Sequence changes in a nanobody designed against a Bacillaceae histidine kinase

The surface covered by the binder was a mostly helical face of a histidine kinase from Bacillaceae, together with a few loop residues. The target sequence may represent a single domain of that protein. All structures and binding outcomes described here were predicted by computation, and none was measured.

Target sequence: MEIKSILMSSENHNGWKIEDLLEQVIVEVSHKINKIINDPSPQAQLVVRNNLAIIEHLGAAEALQRSSYVVLDAMKPNEGPAGKPRIGK

Starting nanobody sequence: QVQLVESGGGLVQAEGSLRLSCLVSGDVSDFSIMGWYRQAPGKQREFVARIFIADIKNYADSVRGRFTISKDNSKKTLYLQMGSLQPEDTAVYYCRLAYSDSYWGQGTQVTVSS

Folding the sequences together gives this model.
């Protein structure tokens, strides 16, 4: 099986920055939770609990990556083409 | 379409407080992930705070303990309560809604004088 590169690099200029990929996963997991969050069944509530914990971990990981990015940009700015938030563009 | 409108910025003395608001309008069915970012002159935009489904919150280390993010789904409004403000907090603050697309507000200026 071929492992496909999805992250931005010198060899994959249109790939995802890690922080943007993490955010996209959080968005998609949040939408799944939202569909079942009020289902009282034990199975649904277990899935909700686990996915909320997943979101918390992913959010923490994203925050760490964004903290590193601020430091790296102060030293030598690096702009990736995909997933970068933009104002007015 | 979807619009995010920030308000509540202004000039404030160091150690002061401000409360930013972001009103979401338009055809949006899911407000599960919203956040605040800021951009100081000459710097990259940086993450400030995010609120997820079930009120899970995440803060940048530089604001933890001083800022509080919250939202009121019935008013479609995101808030940022900023306390113990310092000159380093001076920036344009942007509201963001993350869904299938990423939506941004126009920004509101916060200026903290020493």
């Amino acid at each position: 099986m071929e492992i496909k590169s999805i992250l931005m690099s010198s060899e994959n200029h249109n790939g995802w920055k890690i922080e943007d990929l993490l955010e996209q996963v959080i968005v998609e997991v949040s939408h799944k939770i939202n569909k079942i969050i009020n289902d009282p069944s034990p199975q649904a509530q277990l899935v909700v609990r686990n996915n909320l914990a997943i979101i918390e971990h992913l959010g923490a990981a994203e925050a760490l990556q964004r903290s590193s990015y601020v430091v790296l940009d102060a030293m030598k700015p690096n702009e990736g083409p995909a997933g970068k938030p933009r104002i007015g563009k | 379409q979807v619009q995010l409108v920030e308000s509540g910025g202004g000039l404030v003395q160091a150690e002061g407080s401000l409360r930013l608001s972001c009103l979401v309008s338009g055809d949006v069915s899911d407000f599960s992930i919203m956040g605040w970012y800021r951009q100081a002159p000459g710097k990259q935009r940086e993450f400030v705070a995010r609120i997820f489904i079930a009120d899970i919150k995440n803060y940048a280390d530089s604001v933890r303990g001083r800022f509080t993010i919250s939202k009121d789904n019935s008013k479609k409004t995101l808030y940022l309560q900023m306390g113990s403000l310092q000159p380093e907090d001076t920036a344009v603050y942007y509201c963001r809604l993350a869904y299938s697309d990423s939506y941004w507000g126009q920004g509101t200026q916060v200026t903290v004088s020493s």

The binder was a 114-residue nanobody (VHH), and residues were numbered sequentially along each chain, not by an antibody scheme. Each mutant was compared with the parent sequence, meaning the best design up to that point. The starting nanobody could not be placed on the target with confidence.

1. The first mutant changed R to Y at position 50 (CDR2) and R to Y at position 96 (CDR3), and the predicted verdict was an impaired binder. Two flexible, positively charged side chains became neutral aromatic rings. Neither parent nor mutant had a reliable pose, so the loss could not be traced to any contact. The parent sequence was kept.

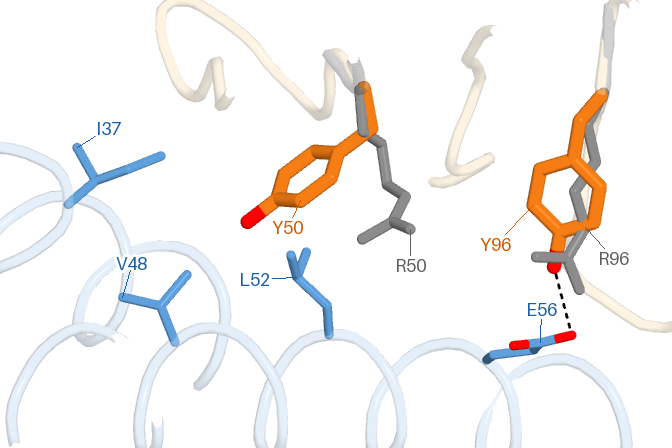
R to Y at positions 50 and 96 with target I37, V48, L52 and E56, the old binder laid onto the new pose; in all close-ups the old side chain is gray, the new one orange and target residues blue. Dashes in these pictures mark polar contacts in a single prediction; a bond that most other predictions lack is treated as absent in the text.

2. Changing A to V at position 54 (CDR2) and R to P at position 96 gave a predicted loss of affinity. Valine added a little hydrophobic bulk, while proline removed a charge and restricted the backbone at the base of CDR3. The binding mode remained undefined, and neither change was adopted.

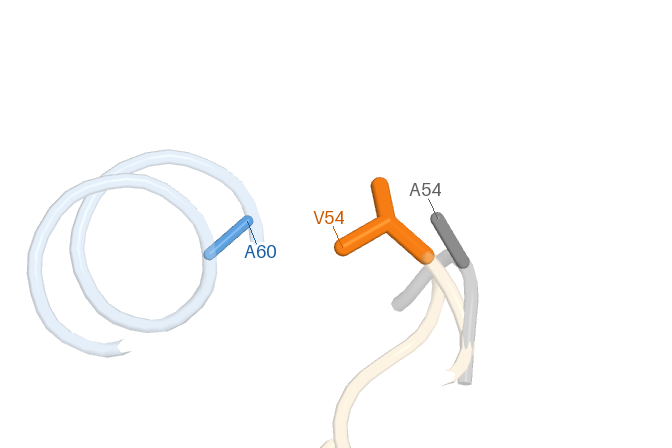
A to V at position 54 with target A60, the old binder laid onto the new pose.

3. D to A at position 30 (CDR1), with R to G at position 96, was predicted to impair binding. The pose was again uncertain, and the mutant was dropped. Every replacement of binder R96 had now fared worse, which suggested that the arginine was useful, although each had come with a second change.

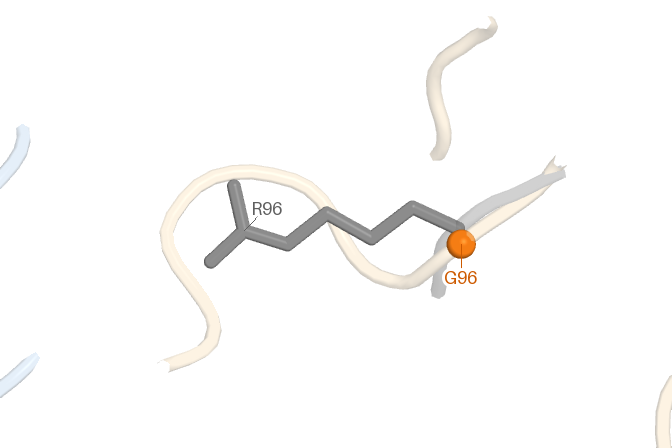
R to G at position 96, the old binder laid onto the new pose, with no target residue close enough to draw.

4. For the mutant with N to Q at position 58 (CDR2), the prediction was an equivalent binder. The side chain kept its amide and grew by one methylene group. With no settled interface, this said little about what the position preferred, and the parent sequence stood.

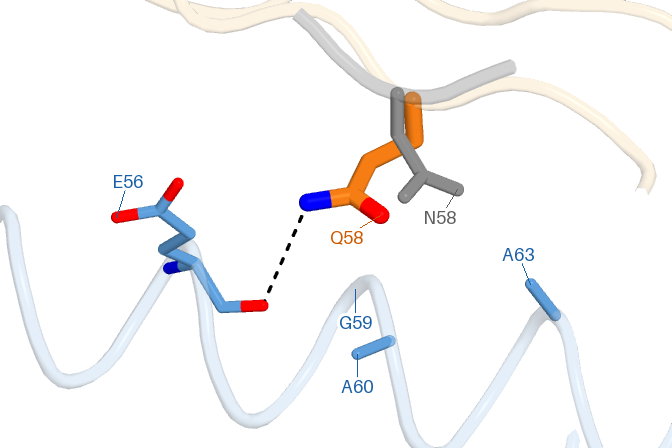
N to Q at position 58 with target E56, G59, A60 and A63.

5. Changing I to V at position 33 (CDR1) left predicted affinity about level. The side chain became slightly smaller but stayed branched and hydrophobic. No dependable pose emerged, and the isoleucine was retained.

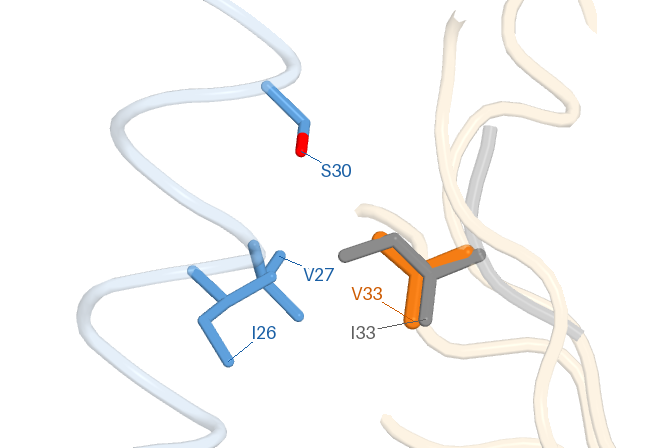
I to V at position 33 with target I26, V27 and S30.

6. D to T at position 30, with A to I at position 98 (CDR3), was expected to make little difference to binding. Removing a negative charge from one loop and adding hydrophobic bulk to another still left the nanobody without a clear position on the target. Neither change was carried forward.

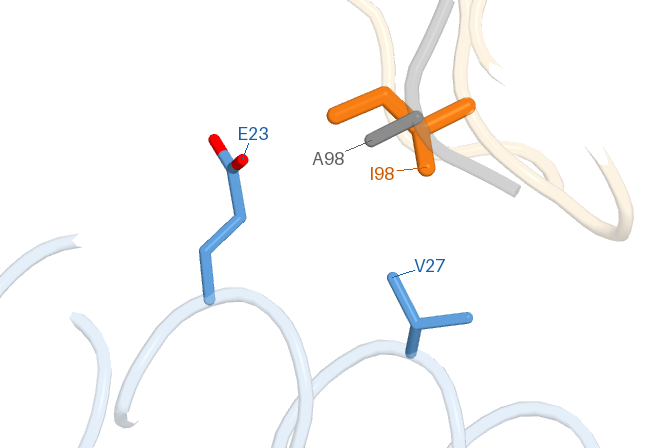
A to I at position 98 with target E23 and V27.

7. The mutant with A to V at position 54 and Y to M at position 99 (CDR3) was predicted to be a poorer binder. Methionine replaced an aromatic ring with a flexible nonpolar chain. Valine at 54 had now appeared in two lower-ranked mutants, but never alone, and no trustworthy contacts were available to explain either. The parent sequence was kept.

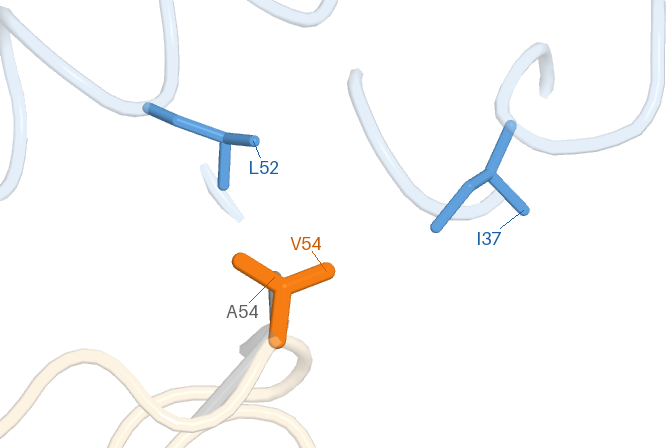
A to V at position 54 with target I37 and L52.

8. Changing F to D at position 52 and N to F at position 58, both in CDR2, lowered predicted affinity. The loop traded an aromatic ring for a charge at one site and a polar amide for a ring at the other. The unresolved pose left the cause open, and the pair was discarded.

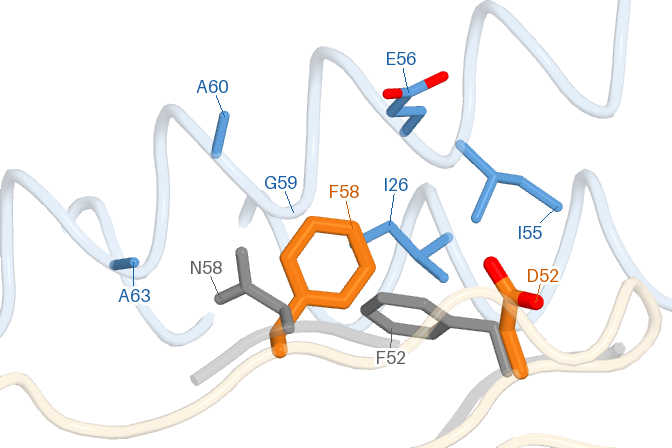
F to D at position 52 and N to F at position 58 with target I26, I55, E56, G59, A60 and A63.

9. R to G at position 50, with Y to F at position 99, was predicted to weaken binding. The first change removed an entire charged side chain and the second only a hydroxyl group. The first was chemically more drastic, but their effects could not be separated, and the placement stayed uncertain. The parent sequence was unchanged.

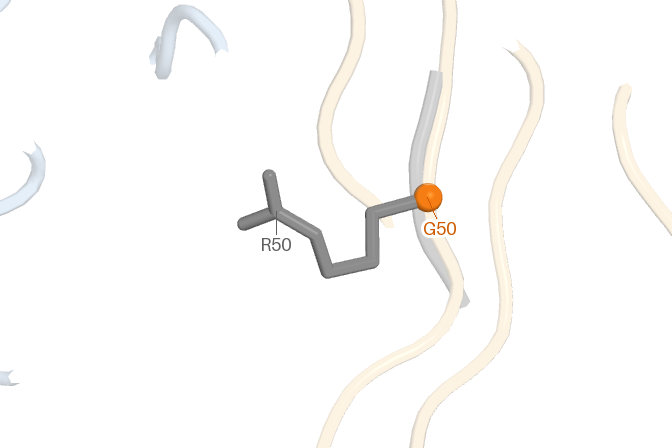
R to G at position 50, the old binder laid onto the new pose, with no target residue close enough to draw.

10. For the mutant with I to P at position 56 (CDR2) and Y to E at position 99, the predicted verdict was an impaired binder. Proline constrained the CDR2 backbone, and glutamate added a negative charge to CDR3. No credible interface formed, and both changes were set aside.

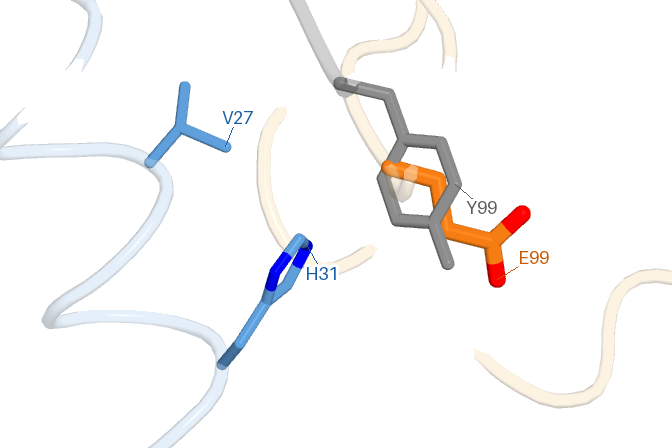
Y to E at position 99 with target V27 and H31.

11. Changing A to L at position 54 and Y to N at position 99 gave a predicted gain in affinity. A defined pose appeared for the first time. Binder L54 packed against target I37 and L52, while binder N99 only grazed target V27. Leucine reaches farther than alanine or valine, so it may have anchored CDR2 on this hydrophobic patch. Removing the bulky tyrosine could also have helped, and neither change was tested alone. This mutant became the parent sequence.

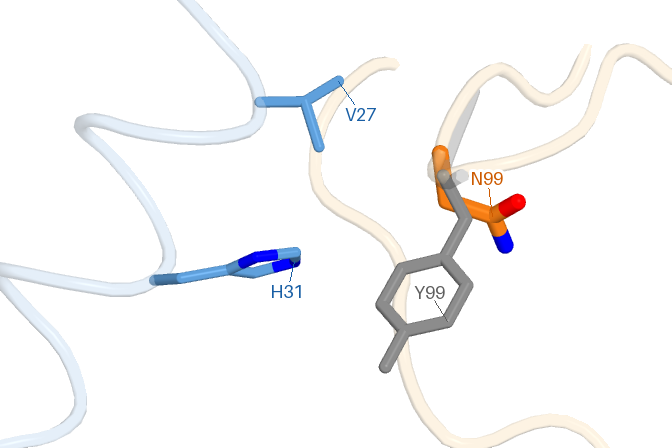
Y to N at position 99 with target V27 and H31.

12. L to K at position 54, with I to R at position 56, was predicted to impair binding severely. In the parent, binder L54 lay against target I37 and L52, and binder I56 against target L52, I55 and E56. With both replaced, the defined pose vanished. The likely reason was that two positive charges were poorly suited to a largely nonpolar patch, even with a glutamate at its edge. The parent sequence was kept.

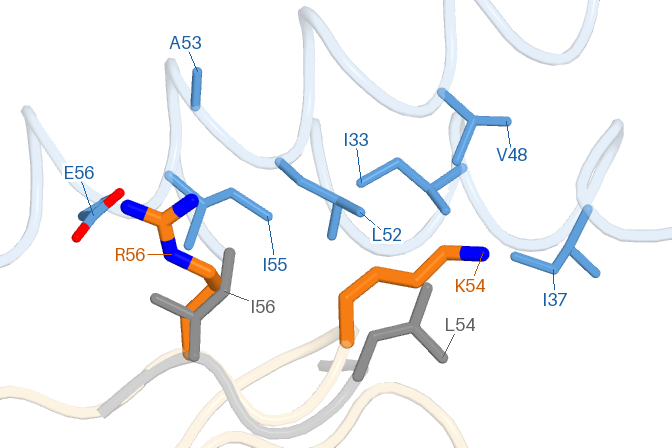
L to K at position 54 and I to R at position 56, the mutant laid onto the parent's pose, with target I33, I37, V48, L52, A53, I55 and E56.

13. The mutant with I to V at position 56 and S to Y at position 100 (CDR3) was predicted to be an improved binder. The shorter binder V56 kept contact with target L52 and E56 but no longer reached I55. Binder S100 had only brushed target V27 and H31, whereas Y100 packed on V27, E28 and H31 and formed a hydrogen bond with H31. The broader coverage by tyrosine was a plausible source of the gain, though it was not isolated. Both changes entered the parent sequence.

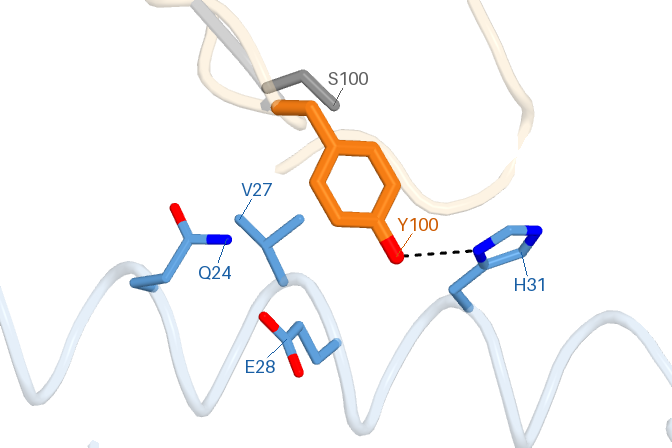
S to Y at position 100 with target Q24, V27, E28 and H31.

14. Changing F to M at position 31 (CDR1) caused a large loss of predicted affinity. Binder F31 had packed on target V27, S30 and H31, but methionine made no consistent contact. Binder D30 came to rest against target H31, which evidently did not compensate. The rigid ring may have supplied packing or support for the loop that a flexible chain could not. The phenylalanine was retained.

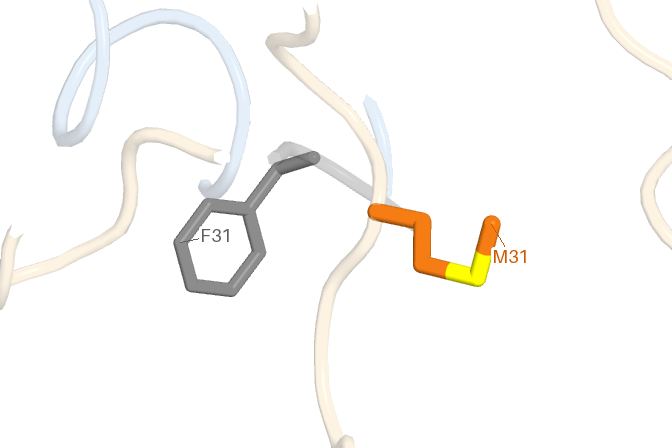
F to M at position 31, the old binder laid onto the new pose, with no target residue close enough to draw.

15. F to Y at position 52 was predicted to improve binding. Both rings packed on target I26 and I55, so the local contacts did not explain the gain. Elsewhere, binder D30 gained packing on target H31, binder N58 formed a hydrogen bond to the backbone of target E56, and binder I53 lost contact with target S30. The added hydroxyl may have shifted the seating of the loops while the ring preserved the hydrophobic fit. This mutant became the parent sequence.

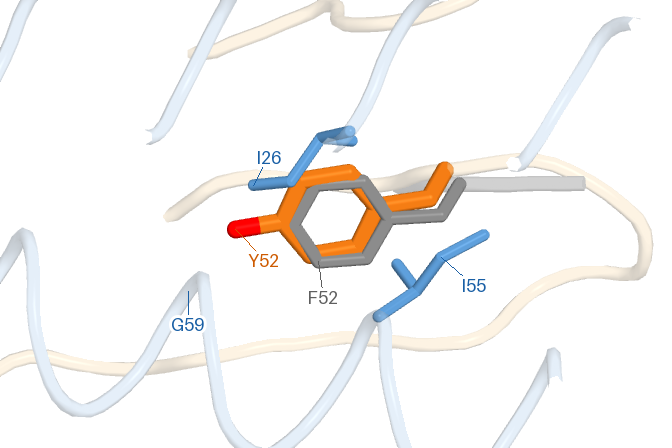
F to Y at position 52 with target I26, I55 and G59.

16. For the mutant with F to I at position 31 and N to T at position 58, the prediction was a much poorer binder. Binder N58 had formed hydrogen bonds with target E56, including its backbone, and packed on G59; the shorter threonine kept only the packing. In this parent, binder F31 no longer made consistent target contact, and neither did its replacement. Even so, binder D30, S32 and I33 lost their packing on target H31, V27 and E23, respectively, which would fit a role for the ring in shaping CDR1. A new salt bridge from binder R50 to target E23 and renewed packing of binder I53 on target S30 did not make up the deficit. Either change could have been responsible, and neither was kept.

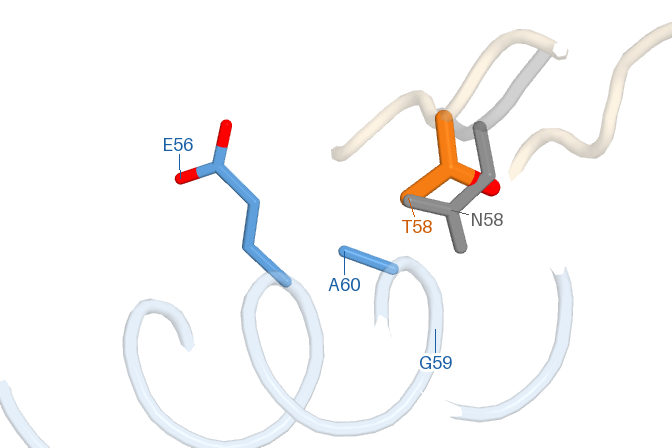
N to T at position 58 with target E56, G59 and A60.

17. Changing R to N at position 50 and A to L at position 98 reduced predicted affinity. Binder R50, though close to the like charge of target R66, had packed and formed a salt bridge with target E62 and donated a hydrogen bond to the backbone of G59. Asparagine scarcely reached E62. Binder L98 packed on target E23 and V27, which alanine had only skimmed, but binder Y100 lost its packing on V27 and E28 while regaining a hydrogen bond to H31. Binder N58 moved its backbone hydrogen bond from target E56 to G59, and binder F47 gained contact with target R66. Loss of the arginine's reach and charge, or crowding by leucine, may have outweighed the new contacts. The parent sequence was kept.

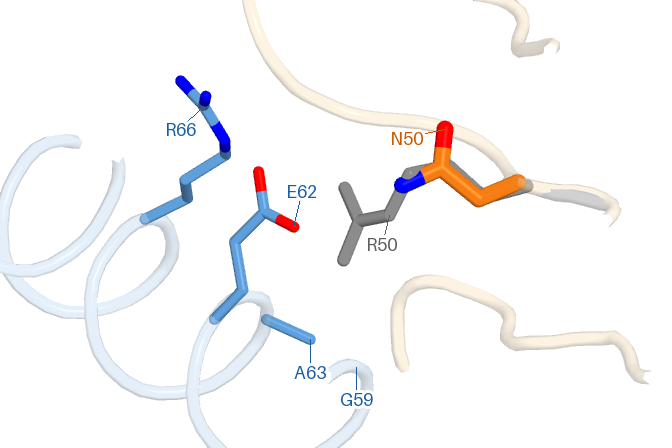
R to N at position 50 with target G59, E62, A63 and R66.

The best design overall was mutant 15, which carried F to Y at position 52, A to L at position 54, I to V at position 56, Y to N at position 99 and S to Y at position 100. It was predicted to bind far better than the starting nanobody, and its interface was modelled with moderate confidence.

Final nanobody sequence: QVQLVESGGGLVQAEGSLRLSCLVSGDVSDFSIMGWYRQAPGKQREFVARIYILDVKNYADSVRGRFTISKDNSKKTLYLQMGSLQPEDTAVYYCRLANYDSYWGQGTQVTVSS

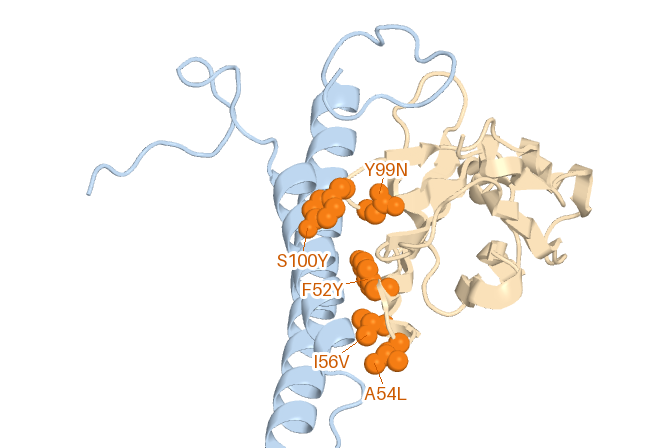
The whole final complex, with the target pale blue, the binder pale orange and the side chains that differ from the start as orange spheres.

Taken together, the predictions favored hydrophobic CDR2 side chains over the nonpolar patch of the target: an aromatic ring at 52, preferably tyrosine, on target I26 and I55; isoleucine at 53 on target I33; leucine at 54 on target I37 and L52; and a branched side chain at 56 on target L52 and E56. Along the helix from target E23 to H31, they favored a large aromatic residue at binder position 100, alongside binder D30, S32 and I33, with phenylalanine retained at 31.

The favored polar residues were long, positive side chains at binder positions 50 and 96, forming salt bridges with target E62 and E23, and an amide at 58, hydrogen bonding with target E56. The unaltered framework completed the modelled interface, with binder Y37, Q44, R45, F47 and W104 meeting target R66, D73, P85, A63 and I87, respectively.

The predictions argued against charged residues at binder positions 52, 54 and 56, proline at 56, loss of the ring at 31, and replacement of either R50 or R96. Only the preferences for tyrosine at 52 and phenylalanine at 31 were isolated by single changes; the rest were inferred from paired changes and modelled contacts.